The target is pseudoazurin from Rhodobacterales.

Target sequence: MKFEFPRRVSQVAVATAMTFALGTAAVAENHVIQAKGVKFDPMFLYIQPGDTVSFERMPSHNVETLDPMVPEGQEKIMSELGDNITVTFDTVGIVSYKCTPHWGNRMGGFIVVGEPENPGEIIDSYMAVTEEQKEYLPARGLLKKLRVDMEKNGMIGAPES

Starting binder: DDEELFGLIDDDDDDDYEPTDEQMRSIYIELIEEFIEERGVSPEEARELRRYFLTPGLYRRFREYYYRRKRRRRQ

A model of the two together, with the target as the first chain:
């Protein structure tokens, strides 16, 4: 069960009956991630396909996707130091990224797009990358935190999985 | 003080990632900036804090602290 939130304005379906198609459910949202010290805030961001994410306060920082730890079809991101950027995410899945110069302090995060099927298996596959390729080692601790966060919000179920 | 600064290092996991010298220095500089921002000091005080923390001796102690915490958390 998703944690009770509905970011979906639509409600859909389940809520009131008369939602028009040009209505609220089709509107993309912009989300903000800020670099604060050697961390991204929020570290775990949950969005819908088609939403945008603006990375702000980026002097001294960049955004680089972790290539083996993104959904198939996800476009690579490699921004210049200091660039505030805005990116649209269309592919359902978990996008992993880092700040290149600060990776040794685990400066990275995850953007969860939509409701990935079997997110625990996705995290397990990303964990395997960190065990096989040392450049991704800092993601190990971040992935452990992501699993806990997704368990708390009901996207990863423990007993029935 | 330097213990408060060094405490800003993320130590939630240990791994064998080896930062380059440039990465290590960039991490240190950003931790100094975070320390300064948290305290809301004047621009003059900020410059003094940077000068204090960017001495070779304090940077060397930071590197030692960084690698010491990794050794403690390894299996």
């Amino acid at each position: 069960m998703k944690f009770e939130f509905p970011r979906r304005v639509s409600q859909v379906a389940v809520a009131t009956a008369m939602t028009f198609a040009l209505g609220t459910a089709a509107v993309a949202e912009n989300h903000v991630i800020q670099a604060k010290g050697v961390k991204f805030d929020p570290m775990f961001l949950y969005i819908q396909p088609g939403d945008t994410v603006s990375f702000e306060r980026m002097p001294s920082h960049n955004v680089e996707t972790l290539d083996p730890m993104v959904p198939e079809g996800q476009e690579k991101i490699m921004s210049e130091l200091g660039d505030n950027i805005t990116v649209t995410f269309d592919t359902v899945g978990i996008v992993s990224y880092k700040c290149t110069p600060h990776w040794g302090n685990r400066m990275g995060g995850f953007i969860v797009v939509g409701e990935p099927e079997n997110p625990g298996e996705i995290i397990d596959s990303y964990m395997a990358v960190t065990e096989e390729q040392k450049e991704y080692l800092p993601a190990r601790g971040l992935l452990k935190k992501l699993r806990v966060d997704m368990e708390k919000n009901g996207m990863i179920g423990a007993p029935e999985s | 003080d330097d213990e408060e600064l060094f405490g800003l290092i993320d130590d939630d996991d240990d791994d064998d990632y080896e930062p380059t010298d440039e990465q290590m220095r960039s991490i240190y500089i950003e931790l100094i900036e975070e320390f300064i921002e948290e305290r809301g000091v004047s621009p003059e005080e900020a410059r003094e804090l940077r000068r204090y923390f960017l001495t070779p001796g304090l940077y060397r102690r930071f590197r030692e602290y960084y690698y010491r915490r990794k050794r403690r958390r390894r299996q």

Every structure and outcome described here is a computed prediction, not an experimental measurement.

## Step 1: Ser26 and Glu37

Mutating the binder's serine 26 to proline and glutamate 37 to isoleucine gives a large loss in predicted affinity against the parent, the best design so far. Position 26 keeps only its backbone hydrogen bond to target His102, the salt bridge from 37 to target Arg57 disappears, and the binder shifts. Proline may strain this helix, though the two effects cannot be separated.

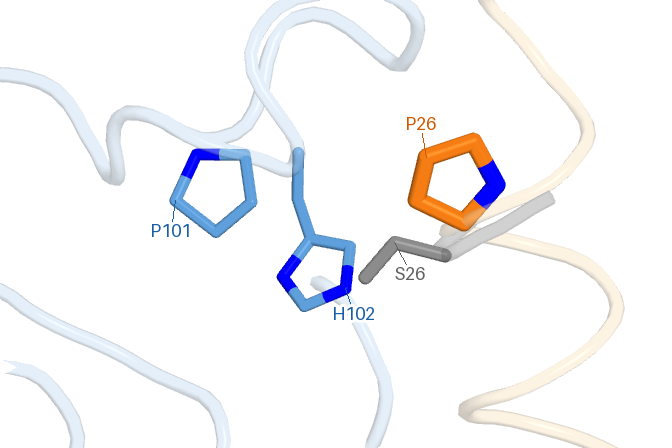
Serine 26 to proline, with the old side chain gray, the new one orange, and target Pro101 and His102 blue. Dashes in these pictures mark polar contacts in a single prediction; the text counts only contacts that most of the models share.

## Step 2: Glu30 and Arg69

The variant with glutamate 30 to arginine and arginine 69 to glutamine may well bind far less tightly than the parent. Glu30 fits against target Val38, His61 and His102 and hydrogen-bonds to Ser60, while binder Arg69 has no lasting contact. The variant cannot be placed reliably, plausibly because a long, positive arginine suits that niche poorly.

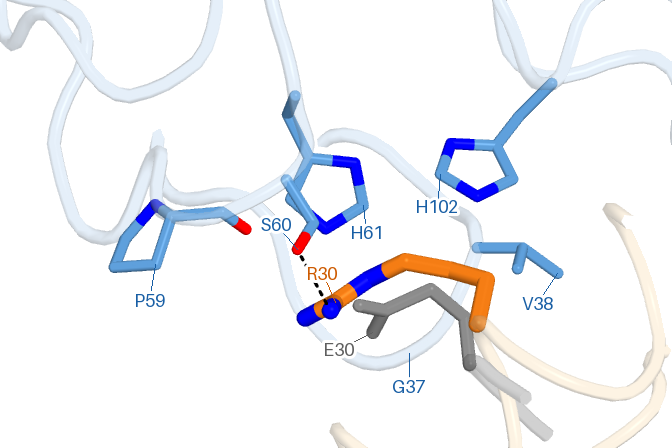
Glutamate 30 to arginine, near target Val38, Ser60, His61 and His102.

## Step 3: Asp14 and Asp15

With aspartate 14 to valine and aspartate 15 to glycine, the binder is expected to bind much less avidly. The aspartates form salt bridges with target Arg140 and Arg106, respectively. Valine rests against target Arg106 and Pro138 instead, apparently a poor exchange for the paired charges.

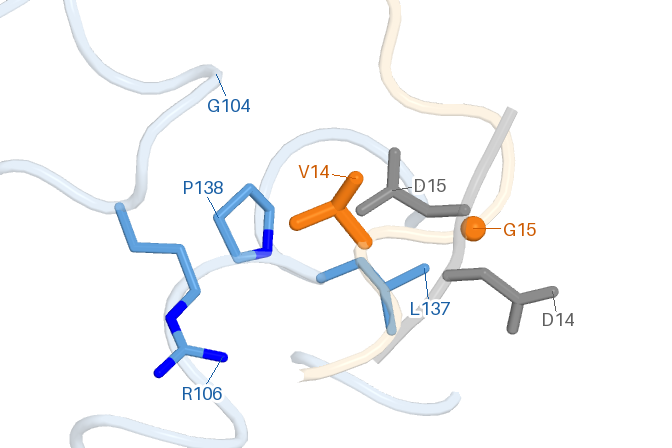
Aspartate 14 to valine and aspartate 15 to glycine, near target Arg106, Leu137 and Pro138, with the old binder overlaid on the new pose.

## Step 4: Ile9 and Asp15

Isoleucine 9 to threonine with aspartate 15 to methionine sharply lowers predicted affinity. Ile9 only grazes target Asn105, but Asp15 pairs with target Arg106 and leans on Leu137, and methionine does neither. Binder Asp10 also loses its backbone hydrogen bonds, suggesting that the disturbance spreads along this acidic loop.

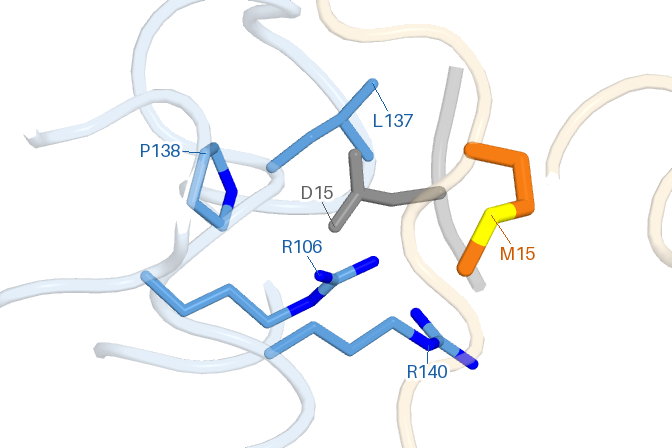
Aspartate 15 to methionine, near target Arg106 and Leu137.

## Step 5: Asp13 and Tyr17

Changing aspartate 13 to glutamine and tyrosine 17 to arginine is predicted to loosen binding greatly, and no dependable pose emerges. Asp13 bridges target Arg140 and Lys144, while Tyr17 lies against target Trp103, Gly104, Glu135 and Pro138. Removing an acid and an aromatic ring while adding positive charge probably suits this basic surface badly.

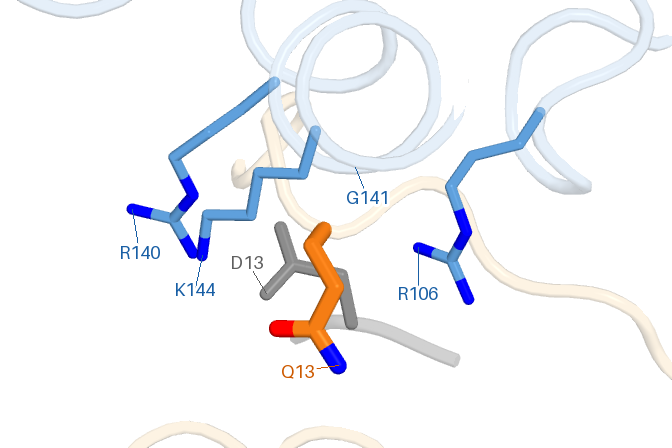
Aspartate 13 to glutamine, overlaid on the parent's pose near target Arg106, Arg140 and Lys144.

## Step 6: Glu34 and Glu37

The binder with glutamate 34 to glutamine and glutamate 37 to glutamine is expected to bind more avidly, and it becomes the parent. Position 34 still sits against target Gly37, while position 37 gives up its salt bridge to target Arg57. These contacts do not explain the gain.

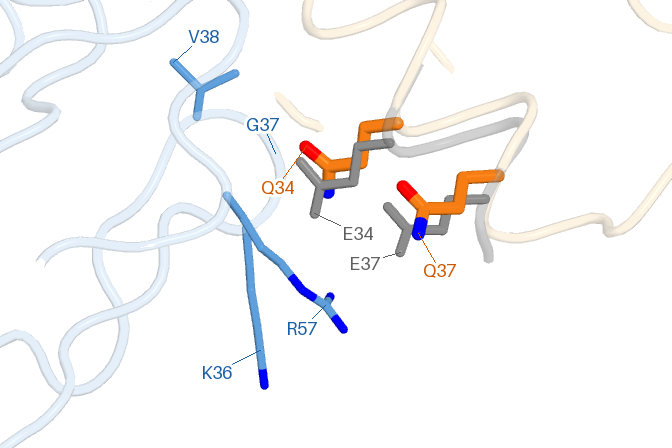
Glutamates 34 and 37 to glutamine, near target Gly37 and Arg57.

## Step 7: Ile9 and Tyr59

Isoleucine 9 to alanine with tyrosine 59 to phenylalanine brings a large predicted loss against the new parent. Neither position has much contact with the target, yet binder Asp10 loses its backbone hydrogen bonds to target Asn105 and Arg106. One or both original residues may help hold the binder in shape.

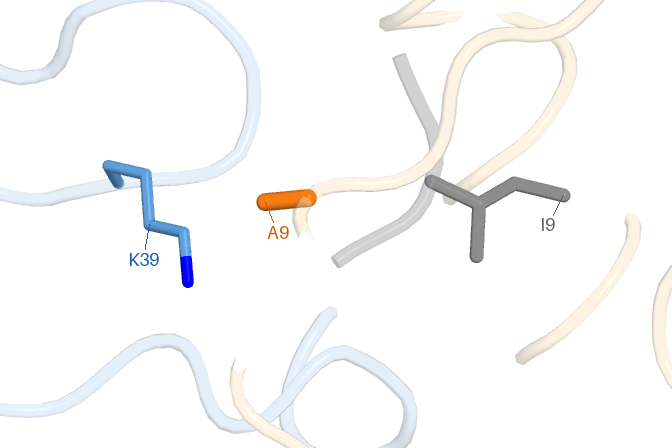
Isoleucine 9 to alanine, near target Lys39, with the old binder overlaid on the new pose.

## Step 8: Ser26 and Glu30

The variant with serine 26 to arginine and glutamate 30 to aspartate is modelled as binding far less tightly, with no trustworthy placement. Both original residues meet target His102. Arginine may crowd that spot, and the shorter aspartate may fall short of Glu30's hydrogen bonds to target Ser60 and His61.

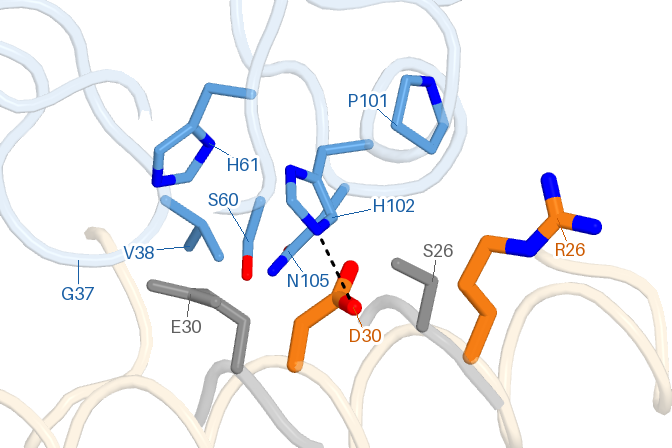
Serine 26 to arginine and glutamate 30 to aspartate, near target Ser60, His61 and His102.

## Step 9: Asp15 and Pro19

With aspartate 15 to tyrosine and proline 19 to tyrosine, predicted binding is much weaker and the pose is uncertain. Tyrosine cannot replace Asp15's salt bridge to target Arg106. Pro19 only brushes target Gly104, but its rigidity may steady the loop.

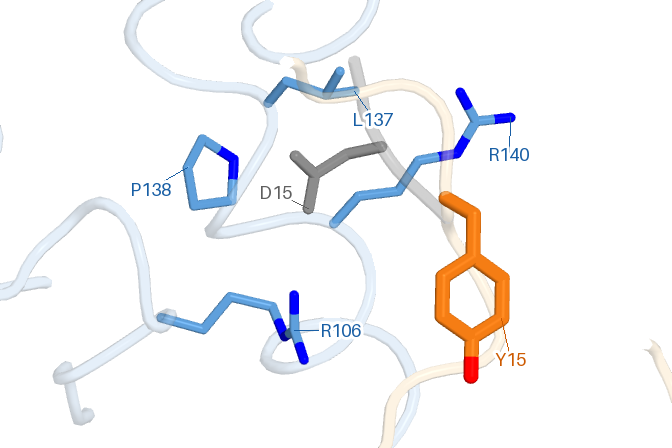
Aspartate 15 to tyrosine, near target Arg106 and Leu137.

## Step 10: Tyr17 and Ser26

Tyrosine 17 to asparagine with serine 26 to histidine causes a steep fall in predicted affinity and leaves no reliable pose. Asparagine probably cannot cover the target patch around Trp103 and Pro138 as the ring does, and histidine may be too bulky beside target His102.

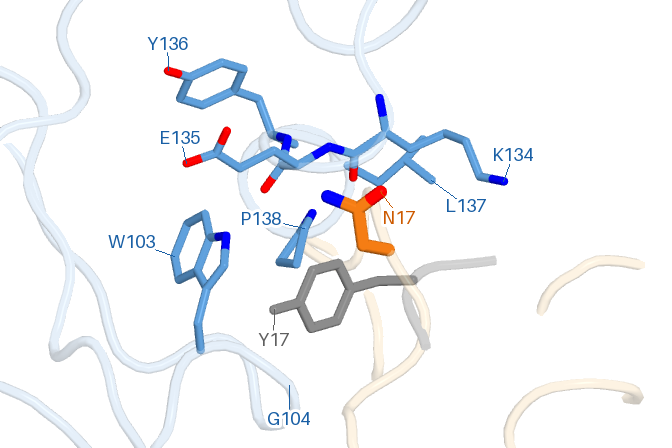
Tyrosine 17 to asparagine, overlaid on the parent's pose near target Trp103, Glu135 and Pro138.

## Step 11: Asp10 and Asp13

Changing aspartate 10 to arginine and aspartate 13 to serine is predicted to loosen binding. Arg10 lets go of target Asn105 and Arg106, perhaps through charge repulsion. Ser13 hydrogen-bonds to target Arg106 but lacks the salt bridges to Arg140 and Lys144. Binder Asp11 now pairs with target Arg106, which may soften the loss.

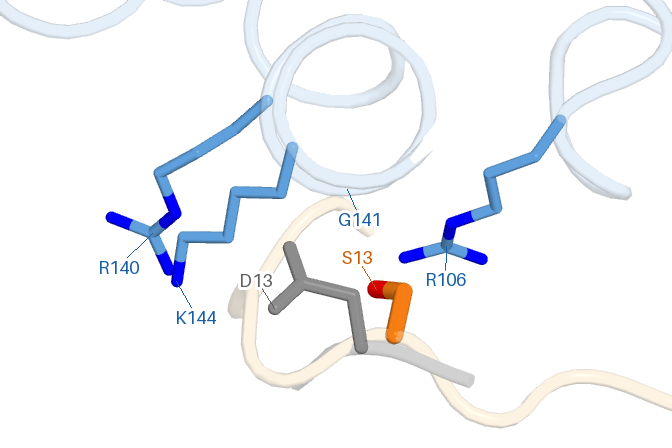
Aspartate 13 to serine, near target Arg106, Arg140 and Lys144.

## Step 12: Asp10 and Tyr66

The binder with aspartate 10 to glutamate and tyrosine 66 to phenylalanine is expected to bind less avidly. The longer acid leaves target Asn105 and Arg106 for Lys39 and Lys145. Phenylalanine lacks the hydroxyl that bonds to the backbone of target Gly104. Both mutations look conservative, but each removes specific hydrogen bonding.

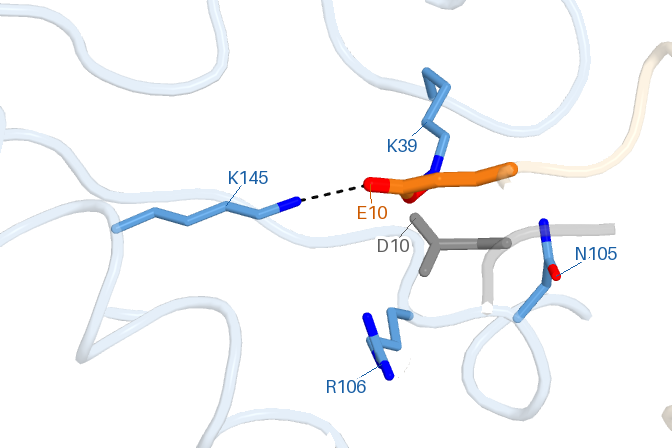
Aspartate 10 to glutamate, near target Lys39, Asn105, Arg106 and Lys145.

## Step 13: Ile27 and Gln34

Isoleucine 27 to leucine with glutamine 34 to histidine gives a large loss in predicted affinity. His34 keeps the contact with target Gly37, but Leu27 trades target His102 and Gly104 for Val38, and binder Asp10 loses contacts too. Isoleucine's branching may fit better here, although histidine could share the blame.

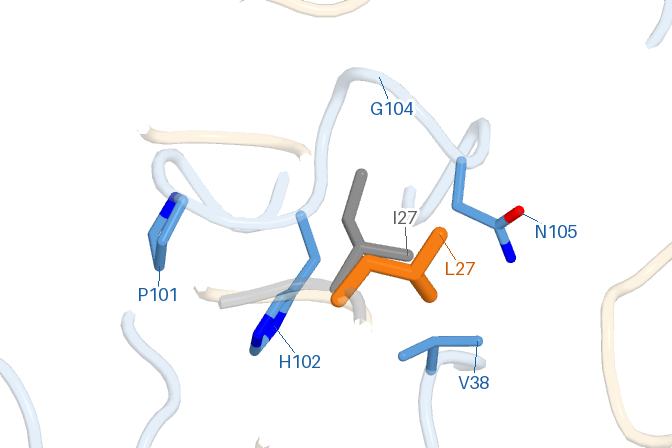
Isoleucine 27 to leucine, near target Val38, His102, Gly104 and Asn105.

## Step 14: Asp16 and Gln34

The variant with aspartate 16 to glutamate and glutamine 34 to methionine is predicted to bind more tightly and becomes the parent. Position 16 still just skims target Leu137. Met34 stays against target Gly37, now joined by binder Glu30. A flexible, nonpolar side chain may suit the exposed backbone at this glycine, but neither mutation is tested alone.

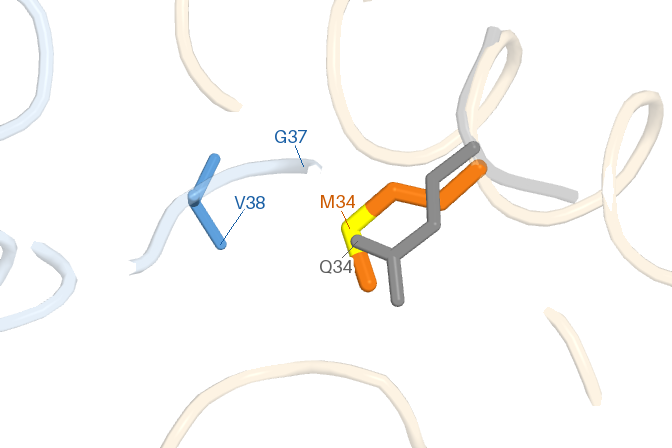
Glutamine 34 to methionine, near target Gly37 and Val38.

## Step 15: Asp11 and Gln37

With aspartate 11 to asparagine and glutamine 37 to glutamate, the binder is expected to bind about as avidly as the parent, which is retained. Position 11 grazes target Arg106 either way, and the restored Glu37 hardly reaches target Arg57. Charge seems to matter little at these positions, unless the two effects cancel.

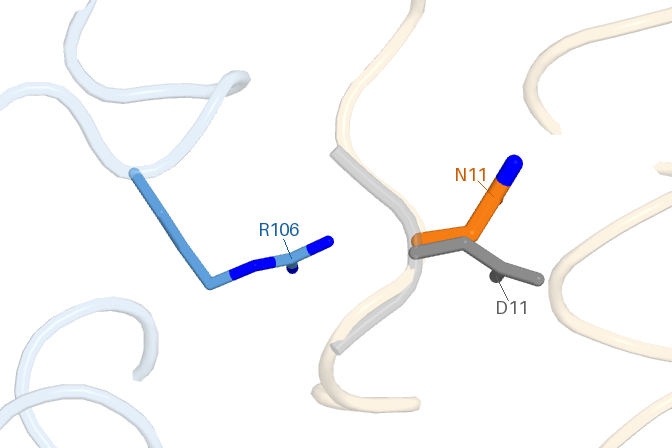
Aspartate 11 to asparagine, near target Arg106.

## Step 16: Glu16 and Ser26

Glutamate 16 to proline with serine 26 to alanine lowers predicted affinity. Alanine preserves serine's contacts with target Pro101 and His102, and proline settles against target Leu137. However, binder Asp10 loses its backbone hydrogen bonds to target Asn105 and Arg106, perhaps because proline reshapes the loop.

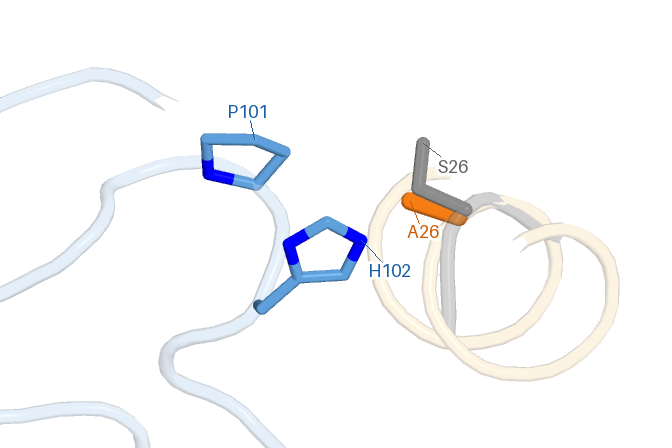
Serine 26 to alanine, near target Pro101 and His102.

## What this target wants

The best design comes from step 14 and differs from the start by aspartate 16 to glutamate, glutamate 34 to methionine and glutamate 37 to glutamine.

Final binder: DDEELFGLIDDDDDDEYEPTDEQMRSIYIELIEMFIQERGVSPEEARELRRYFLTPGLYRRFREYYYRRKRRRRQ

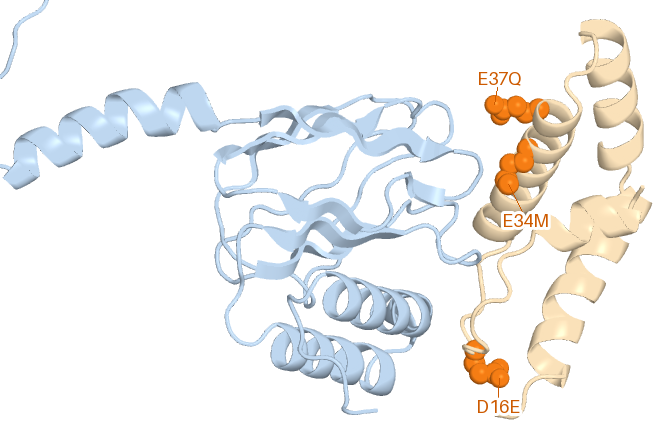
The final complex, with the target pale blue, the binder pale orange and the mutated side chains as orange spheres.

The predictions favor an acidic binder loop, with aspartates at 10 and 12 through 15 facing target Arg106, Arg140, Lys144 and Lys145. Asp10 appears especially sensitive, since every losing variant with a reliable pose gives up some of its contacts. They also favor an aromatic ring at 17 and a tyrosine hydroxyl at 66, both meeting target Gly104.

Along the binder's contact helix, the favored arrangement has Gln23 bonding to the backbone of target Thr100, a small Ser26 and a branched Ile27 beside target His102, and Glu30 reaching target Ser60 and His61. Both predicted gains include a neutral, flexible side chain at 34.

Because the mutations come in pairs, individual causes remain inferences. Still, the predictions argue against removing the loop's salt-bridging acids, placing proline or bulky residues at 26, and assuming that a similar side chain is a safe swap at 10, 27 or 30.